# Tuning a minibinder against a Cellvibrio DUF3077 protein

The binder covered a largely helical surface of its target, a DUF3077 domain-containing protein from Cellvibrio, where aliphatic and aromatic side chains lay among polar ones. All structures and binding effects here are model predictions, and experiments might show otherwise.

Target sequence: MENTDQYSFKPLSSNFGTDKVLFLNTEAPRLDIIDAANLRFTAAKDLISTIACMTIQDMPDNSITPICQAAHLLLSDAWDLLQVGIYKKGVGDE

Starting binder: KKKKKKKKKKEIKKLAAELKKLAGKVGNEDIEEMVEDFFEAVSKGKAQDAFEAAVELVDLAIKNVKNPEELLKLLYLAMEAMSILMSQ

The two are predicted to dock like this:
């Protein structure tokens, strides 16, 4: 696929290695970008809150680490989105 | 507005105390420093700085905290405090 320079796409920090697969569209409306960040933050918080209410001693240790890693991915994406959405000028204002 | 802000300030202080106590129990200096950075940003109302610190705290905790209960509690406390900050 050709480079998409006509869209201002920023690679997410959650890309592993040198291949960049996941991008955010920096030209999307500011509120949509912030909504995407809030969706991911809320998902991560709800995931951790749900597990924190469970009896941890009944869970295998290896089940906690992948869940926390998934929450971290969501938070990392939320951070990347907030960086763009908060500092984006003129999208809602002109 | 003042009632909501005052109630949220109380809750954040409670979470800060719990998070600091847990970070001390874990005994990792990088985690303790990030917890202080997080709550300094929260106290100054710098939501973006607080979020950055929270993301780093989560990464540090995953890498350094072997006890699953402590790991989940650290993440829960940080996310809860961040949720309150973002809801203002």
């Amino acid at each position: 696929m050709e480079n998409t320079d006509q869209y201002s796409f920023k690679p997410l920090s959650s890309n592993f290695g040198t291949d960049k697969v996941l991008f955010l569209n920096t030209e999307a409306p500011r509120l949509d970008i912030i909504d995407a960040a809030n969706l991911r933050f809320t998902a991560a918080k709800d995931l951790i809150s749900t597990i924190a209410c469970m009896t941890i001693q009944d869970m295998p240790d290896n089940s906690i680490t992948p869940i926390c890693q998934a929450a971290h991915l969501l938070l990392s994406d939320a951070w990347d989105l907030l960086q763009v959405g908060i500092y984006k000028k003129g999208v809602g204002d002109e | 507005k003042k009632k909501k802000k005052k109630k949220k300030k109380k809750e954040i202080k409670k979470l800060a105390a719990e998070l600091k106590k847990l970070a001390g129990k874990v005994g990792n200096e990088d985690i303790e420093e990030m917890v202080e950075d997080f709550f300094e940003a929260v106290s100054k109302g710098k939501a973006q700085d607080a979020f950055e610190a929270a993301v780093e705290l989560v990464d540090l905790a995953i890498k350094n905290v072997k006890n699953p209960e402590e790991l989940l509690k650290l993440l829960y406390l940080a996310m809860e405090a961040m949720s309150i900050l973002m809801s203002q």

The binder's third helix lay against target H72, L75 and W79, and its fourth against target F41, K45, I48 and I64. Each trial edited the parent sequence, meaning the best binder so far, and was compared with it.

## Trial 1: M79V

M79V was predicted to reduce affinity. In the fourth helix, methionine had reached target A44, K45, I48 and L75. The variant could not be placed reliably, but the shorter valine may have left a gap in this background.

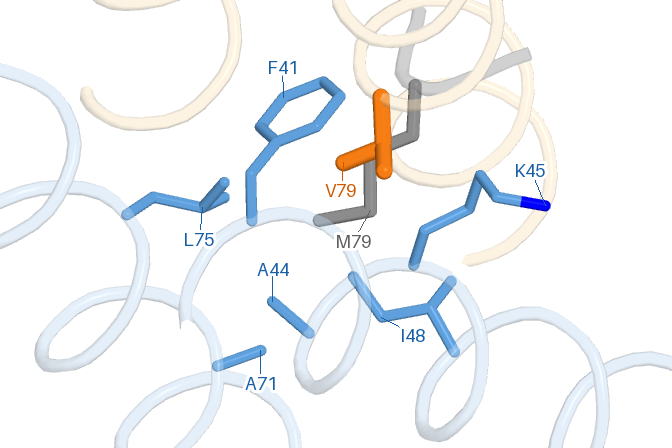
M79V, old side chain gray and new orange, beside target A44, K45, I48 and L75 in blue. These views use one predicted model apiece and draw its polar contacts as dashes; the description keeps to bonds found in a majority of the models.

## Trial 2: I62H/M82S

I62H/M82S scored below the parent sequence. Binder I62 had rested against target C68, Q69 and H72, and binder M82 against target F41. Both edits made hydrophobic positions more polar, a plausible cost, though no dependable complex emerged.

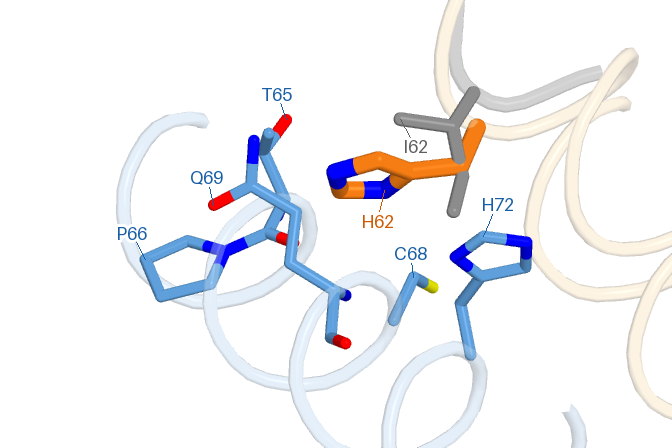
I62H, overlaid on the parent's pose, near target C68, Q69 and H72.

## Trial 3: V58I/S83E

With V58I/S83E, predicted affinity was lower. The valine had touched target H72 and L75, and the serine target F41 and K45. The variant's placement was uncertain, and the effects of added bulk and added charge could not be separated.

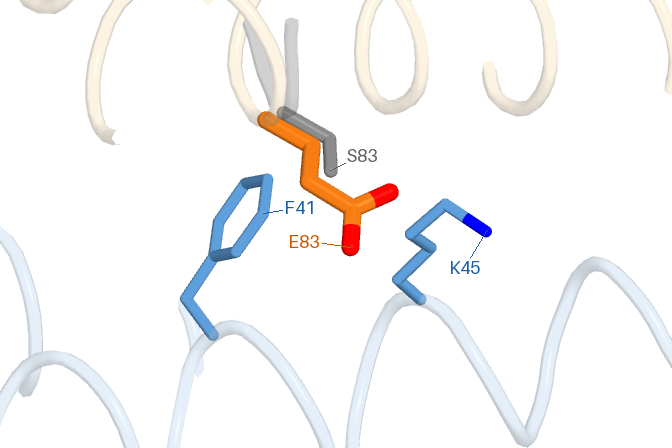
S83E beside target F41 and K45.

## Trial 4: Q48K/F51Y/V58S/L71F

Q48K/F51Y/V58S/L71F was computed to be unfavorable. Binder Q48 and F51 had met target W79, while binder V58 and L71 had met target H72 and C68, respectively. Charge, polarity and size changed together, with no trustworthy structure to show which mattered.

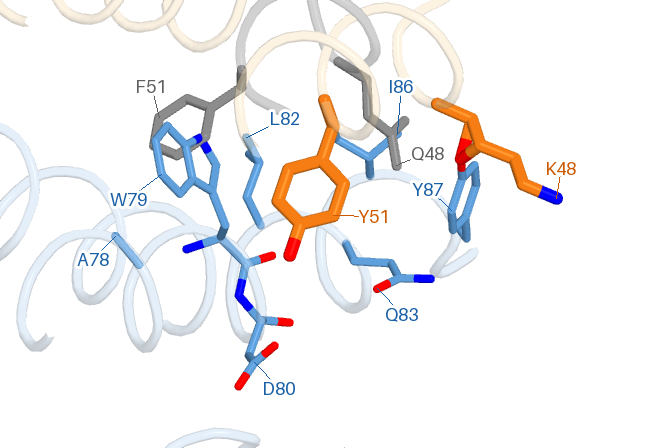
F51Y and Q48K near target W79, L82 and I86.

## Trial 5: V55L/P68N

V55L/P68N was expected to enhance affinity, and the variant became the parent sequence. In the third helix, valine had touched only target L75, whereas leucine also reached H72, S76 and W79. Binder N68 only grazed target I64, where proline had rested, and binder N67 gained a hydrogen bond to the backbone of target P60. Leucine's reach may have outweighed some lost packing on target I48 and C68, but neither edit was tested alone.

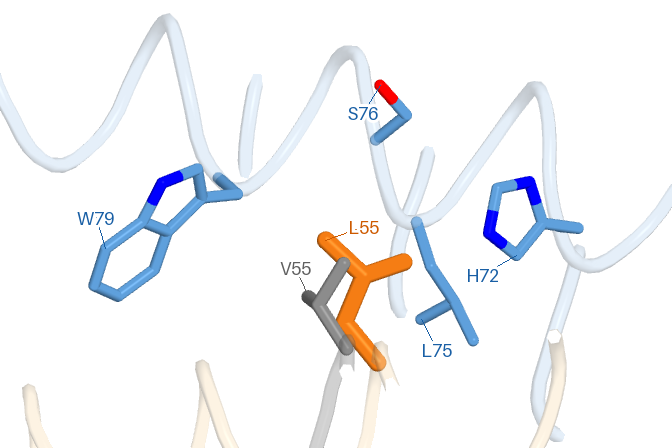
V55L among target H72, L75, S76 and W79.

## Trial 6: S83E

With S83E alone, the binder was predicted to bind far more tightly, and the edit was kept. Glutamate preserved serine's contacts with target F41 and K45 and added a salt bridge to that lysine, the likely source of the gain. Binder K66 also formed a backbone hydrogen bond with target N62. The loss in trial 3 may therefore have reflected V58I or the earlier background.

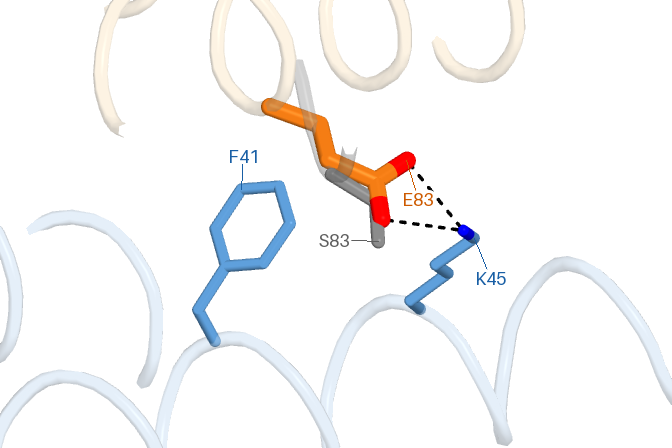
S83E with target F41 and K45.

## Trial 7: E52K/L75F

E52K/L75F left predicted affinity about the same and was not retained. Lysine lay against target W79, as glutamate had. Phenylalanine kept leucine's contacts with target I48 and C68 and added target A71 and L75, but binder V58 lost touch with target L75. Packing may simply have been redistributed.

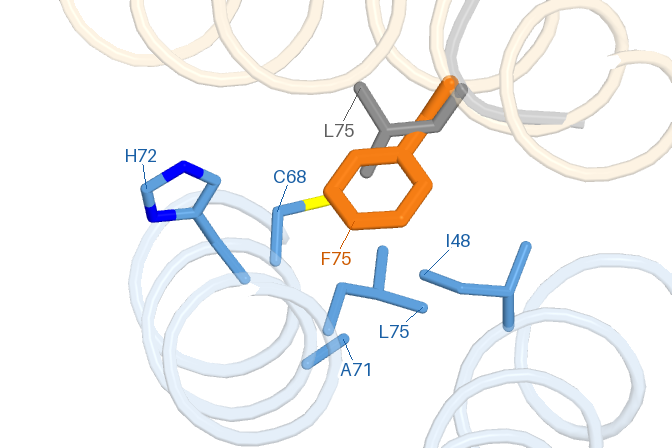
L75F near target I48, C68, A71 and L75.

## Trial 8: F51S/I62L/L71A/M79R

F51S/I62L/L71A/M79R scored far below the parent sequence. Serine replaced aromatic packing on target W79 and L82 with a hydrogen bond to W79. Leucine lost target H72, alanine scarcely reached target I64 and C68, and arginine lost target A44 and L75 while bringing positive charge near K45. Thinner packing and repulsion could both have contributed.

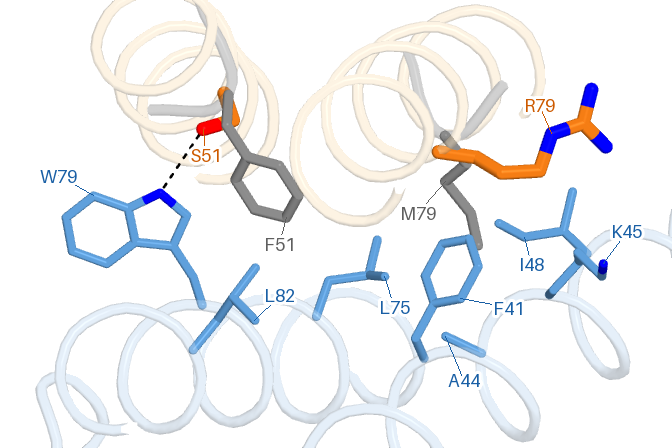
M79R and F51S with target K45, I48, W79 and L82.

## Trial 9: Q48P/M86I

Q48P/M86I was computed to be roughly neutral, so the parent sequence stood. Proline kept glutamine's contact with target Y87 but not W79. Isoleucine covered target F41 and L82 as methionine had, suggesting some tolerance of hydrophobic shape there.

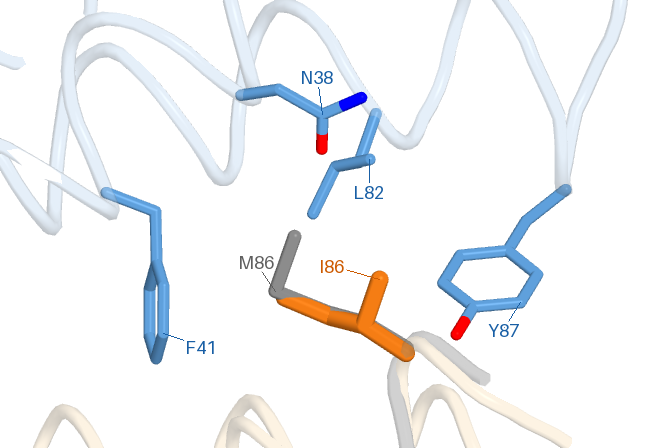
M86I beside target F41 and L82.

## Trial 10: F51Y/I62L/K66R/L71N

Predicted affinity was much lower for F51Y/I62L/K66R/L71N. The original residues had spanned the site, from target W79 and L82 to the loop at target N62. Polar asparagine may have poorly replaced binder L71 against target I64 and C68, but without a reliable binding geometry no single edit could be blamed.

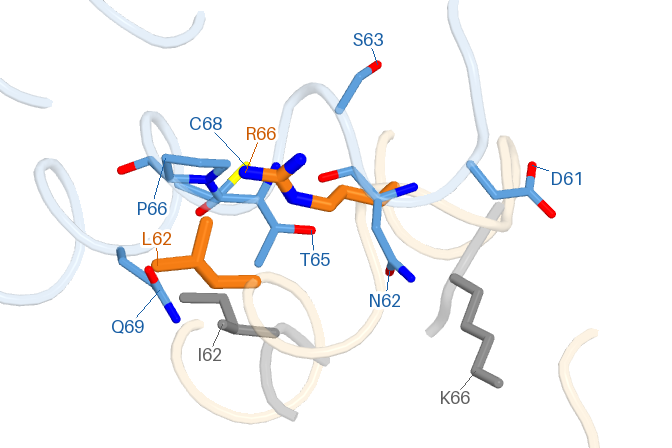
I62L and K66R, overlaid on the parent's pose, near target N62, C68 and Q69.

## Trial 11: Q48I/F51M/I62F/E83R

Q48I/F51M/I62F/E83R was expected to reduce affinity sharply. Arginine put a positive charge where glutamate had paired with target K45, while the other edits reshaped side chains facing target W79 and H72. Losing the salt bridge was one plausible cause, although the variant's position remained unresolved.

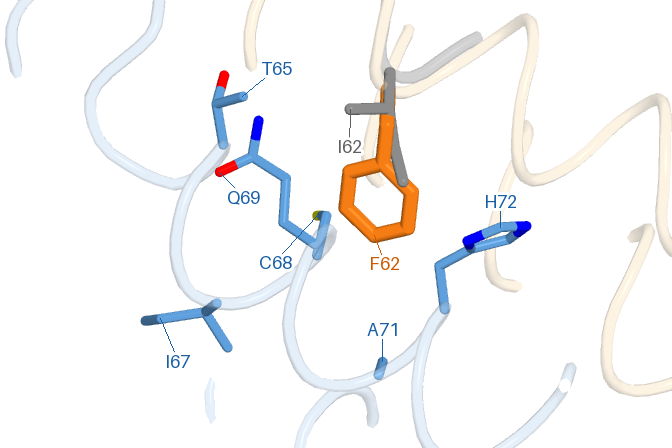
I62F, overlaid on the parent's pose, near target C68, Q69 and H72.

## Trial 12: E69Q

The E69Q variant was predicted to bind far more weakly. In the fourth helix, glutamate had leaned on target I56, whereas glutamine hydrogen-bonded to the backbone of target A52. Farther away, binder E52 and L55 lost target W79, and binder Q48 lost target Y87. The binder may have shifted, but the local contacts did not explain so large an effect.

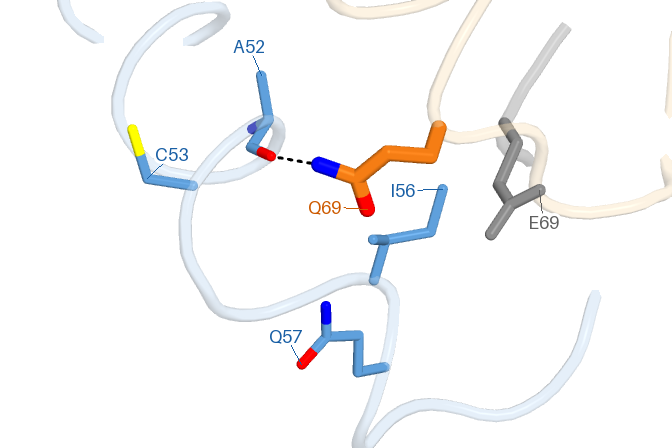
E69Q near target A52 and I56.

## Trial 13: E52L/M79K

E52L/M79K was computed to be strongly unfavorable. Leucine maintained the contact with target W79, but lysine gave up methionine's contacts with target A44 and L75 and stayed beside K45 and I48. As in trial 8, positive charge seemed ill suited to this spot, though neither trial isolated it.

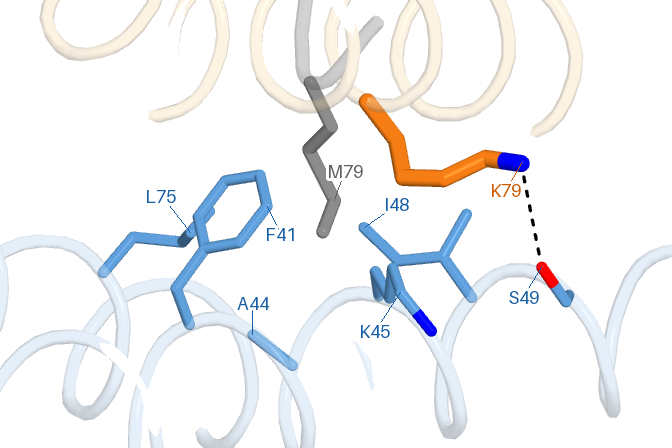
M79K among target A44, K45, I48 and L75.

## Trial 14: V58T

V58T scored about level with the parent sequence and was not adopted. Threonine, similar to valine in shape, exchanged packing against target H72 and L75 for a hydrogen bond to H72. The gain and loss apparently balanced.

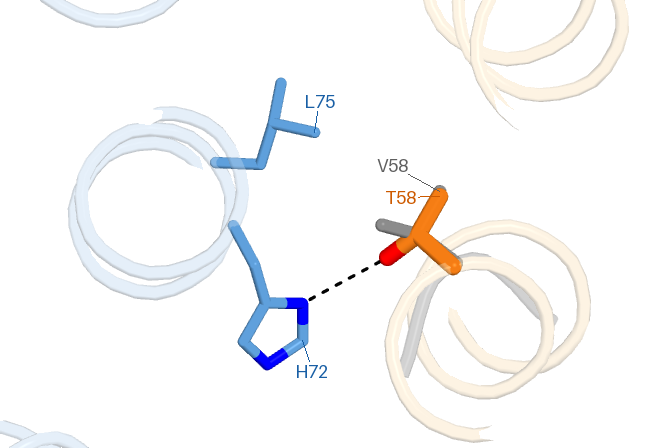
V58T beside target H72 and L75.

## Trial 15: L55F/E83D

L55F/E83D lowered predicted affinity. Phenylalanine retained target L75, S76 and W79 and added H72, and aspartate still formed the salt bridge with target K45. Binder E69 lost target I56, as in trial 12, but contacts at the edited positions offered no clear explanation.

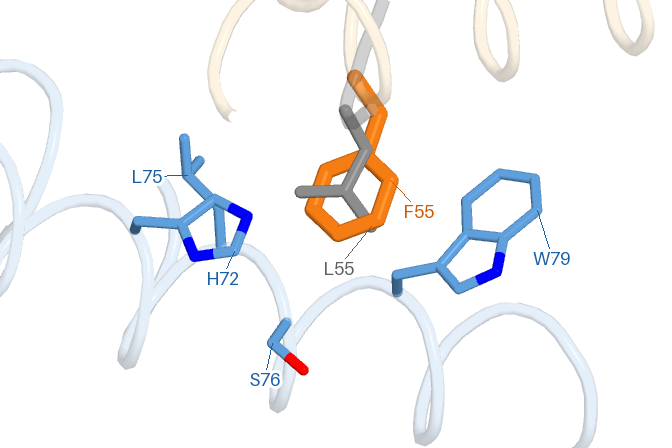
L55F among target H72, L75, S76 and W79.

## Trial 16: A47I/Q48P/L75M/M79V

A47I/Q48P/L75M/M79V was computed to be favorable and was carried forward. Binder position 47 had no steady target contact before or after. Proline kept target W79 and Y87, methionine kept target I48 and C68, and valine retained only target K45. Elsewhere, binder E52 gained a hydrogen bond to target W79, and binder L71 reached target T65. M79V had scored lower alone in trial 1, so its effect may have depended on context or been offset by the other edits.

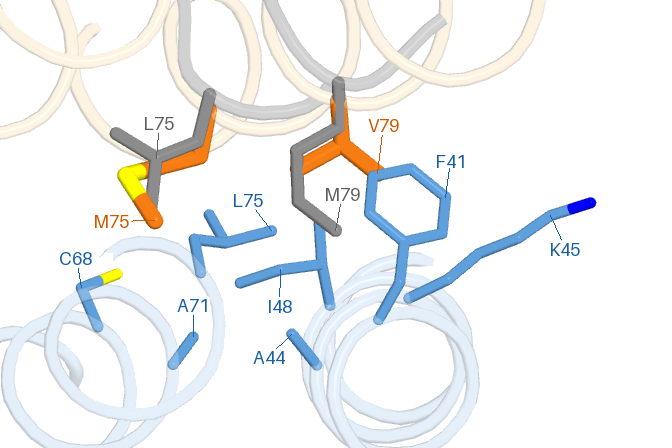
M79V and L75M near target K45, I48 and C68.

## What the predictions favored

The best design came from trial 16. It carried A47I/Q48P/V55L/P68N/L75M/M79V/S83E, had a confidently modelled interface, and was predicted to bind far more tightly than the start.

Final binder: KKKKKKKKKKEIKKLAAELKKLAGKVGNEDIEEMVEDFFEAVSKGKIPDAFEAALELVDLAIKNVKNNEELLKLMYLAVEAMEILMSQ

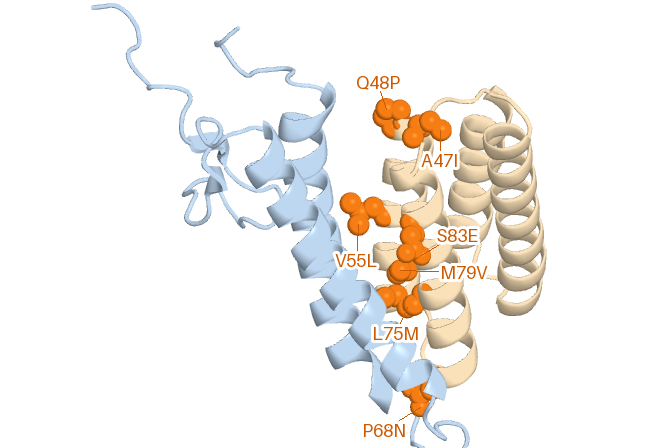
The final complex, target pale blue and binder pale orange, with side chains that differ from the start as orange spheres.

The predictions most clearly favored glutamate at binder position 83, opposite target K45, and glutamate over glutamine at position 69. The favored interface was otherwise largely hydrophobic: binder F51 and L55 against target W79, binder I62, L71 and M75 around target C68, and binder M82 and M86 on target F41. Binder K66 and N68 added hydrogen bonds to the target backbone around N62.

Binder position 58 accepted valine or threonine, and position 86 methionine or isoleucine. Although the evidence came from combined edits, the predictions argued against positive charge at binder positions 79 and 83, near target K45, and against small or polar replacements at hydrophobic positions 51, 62, 71 and 82.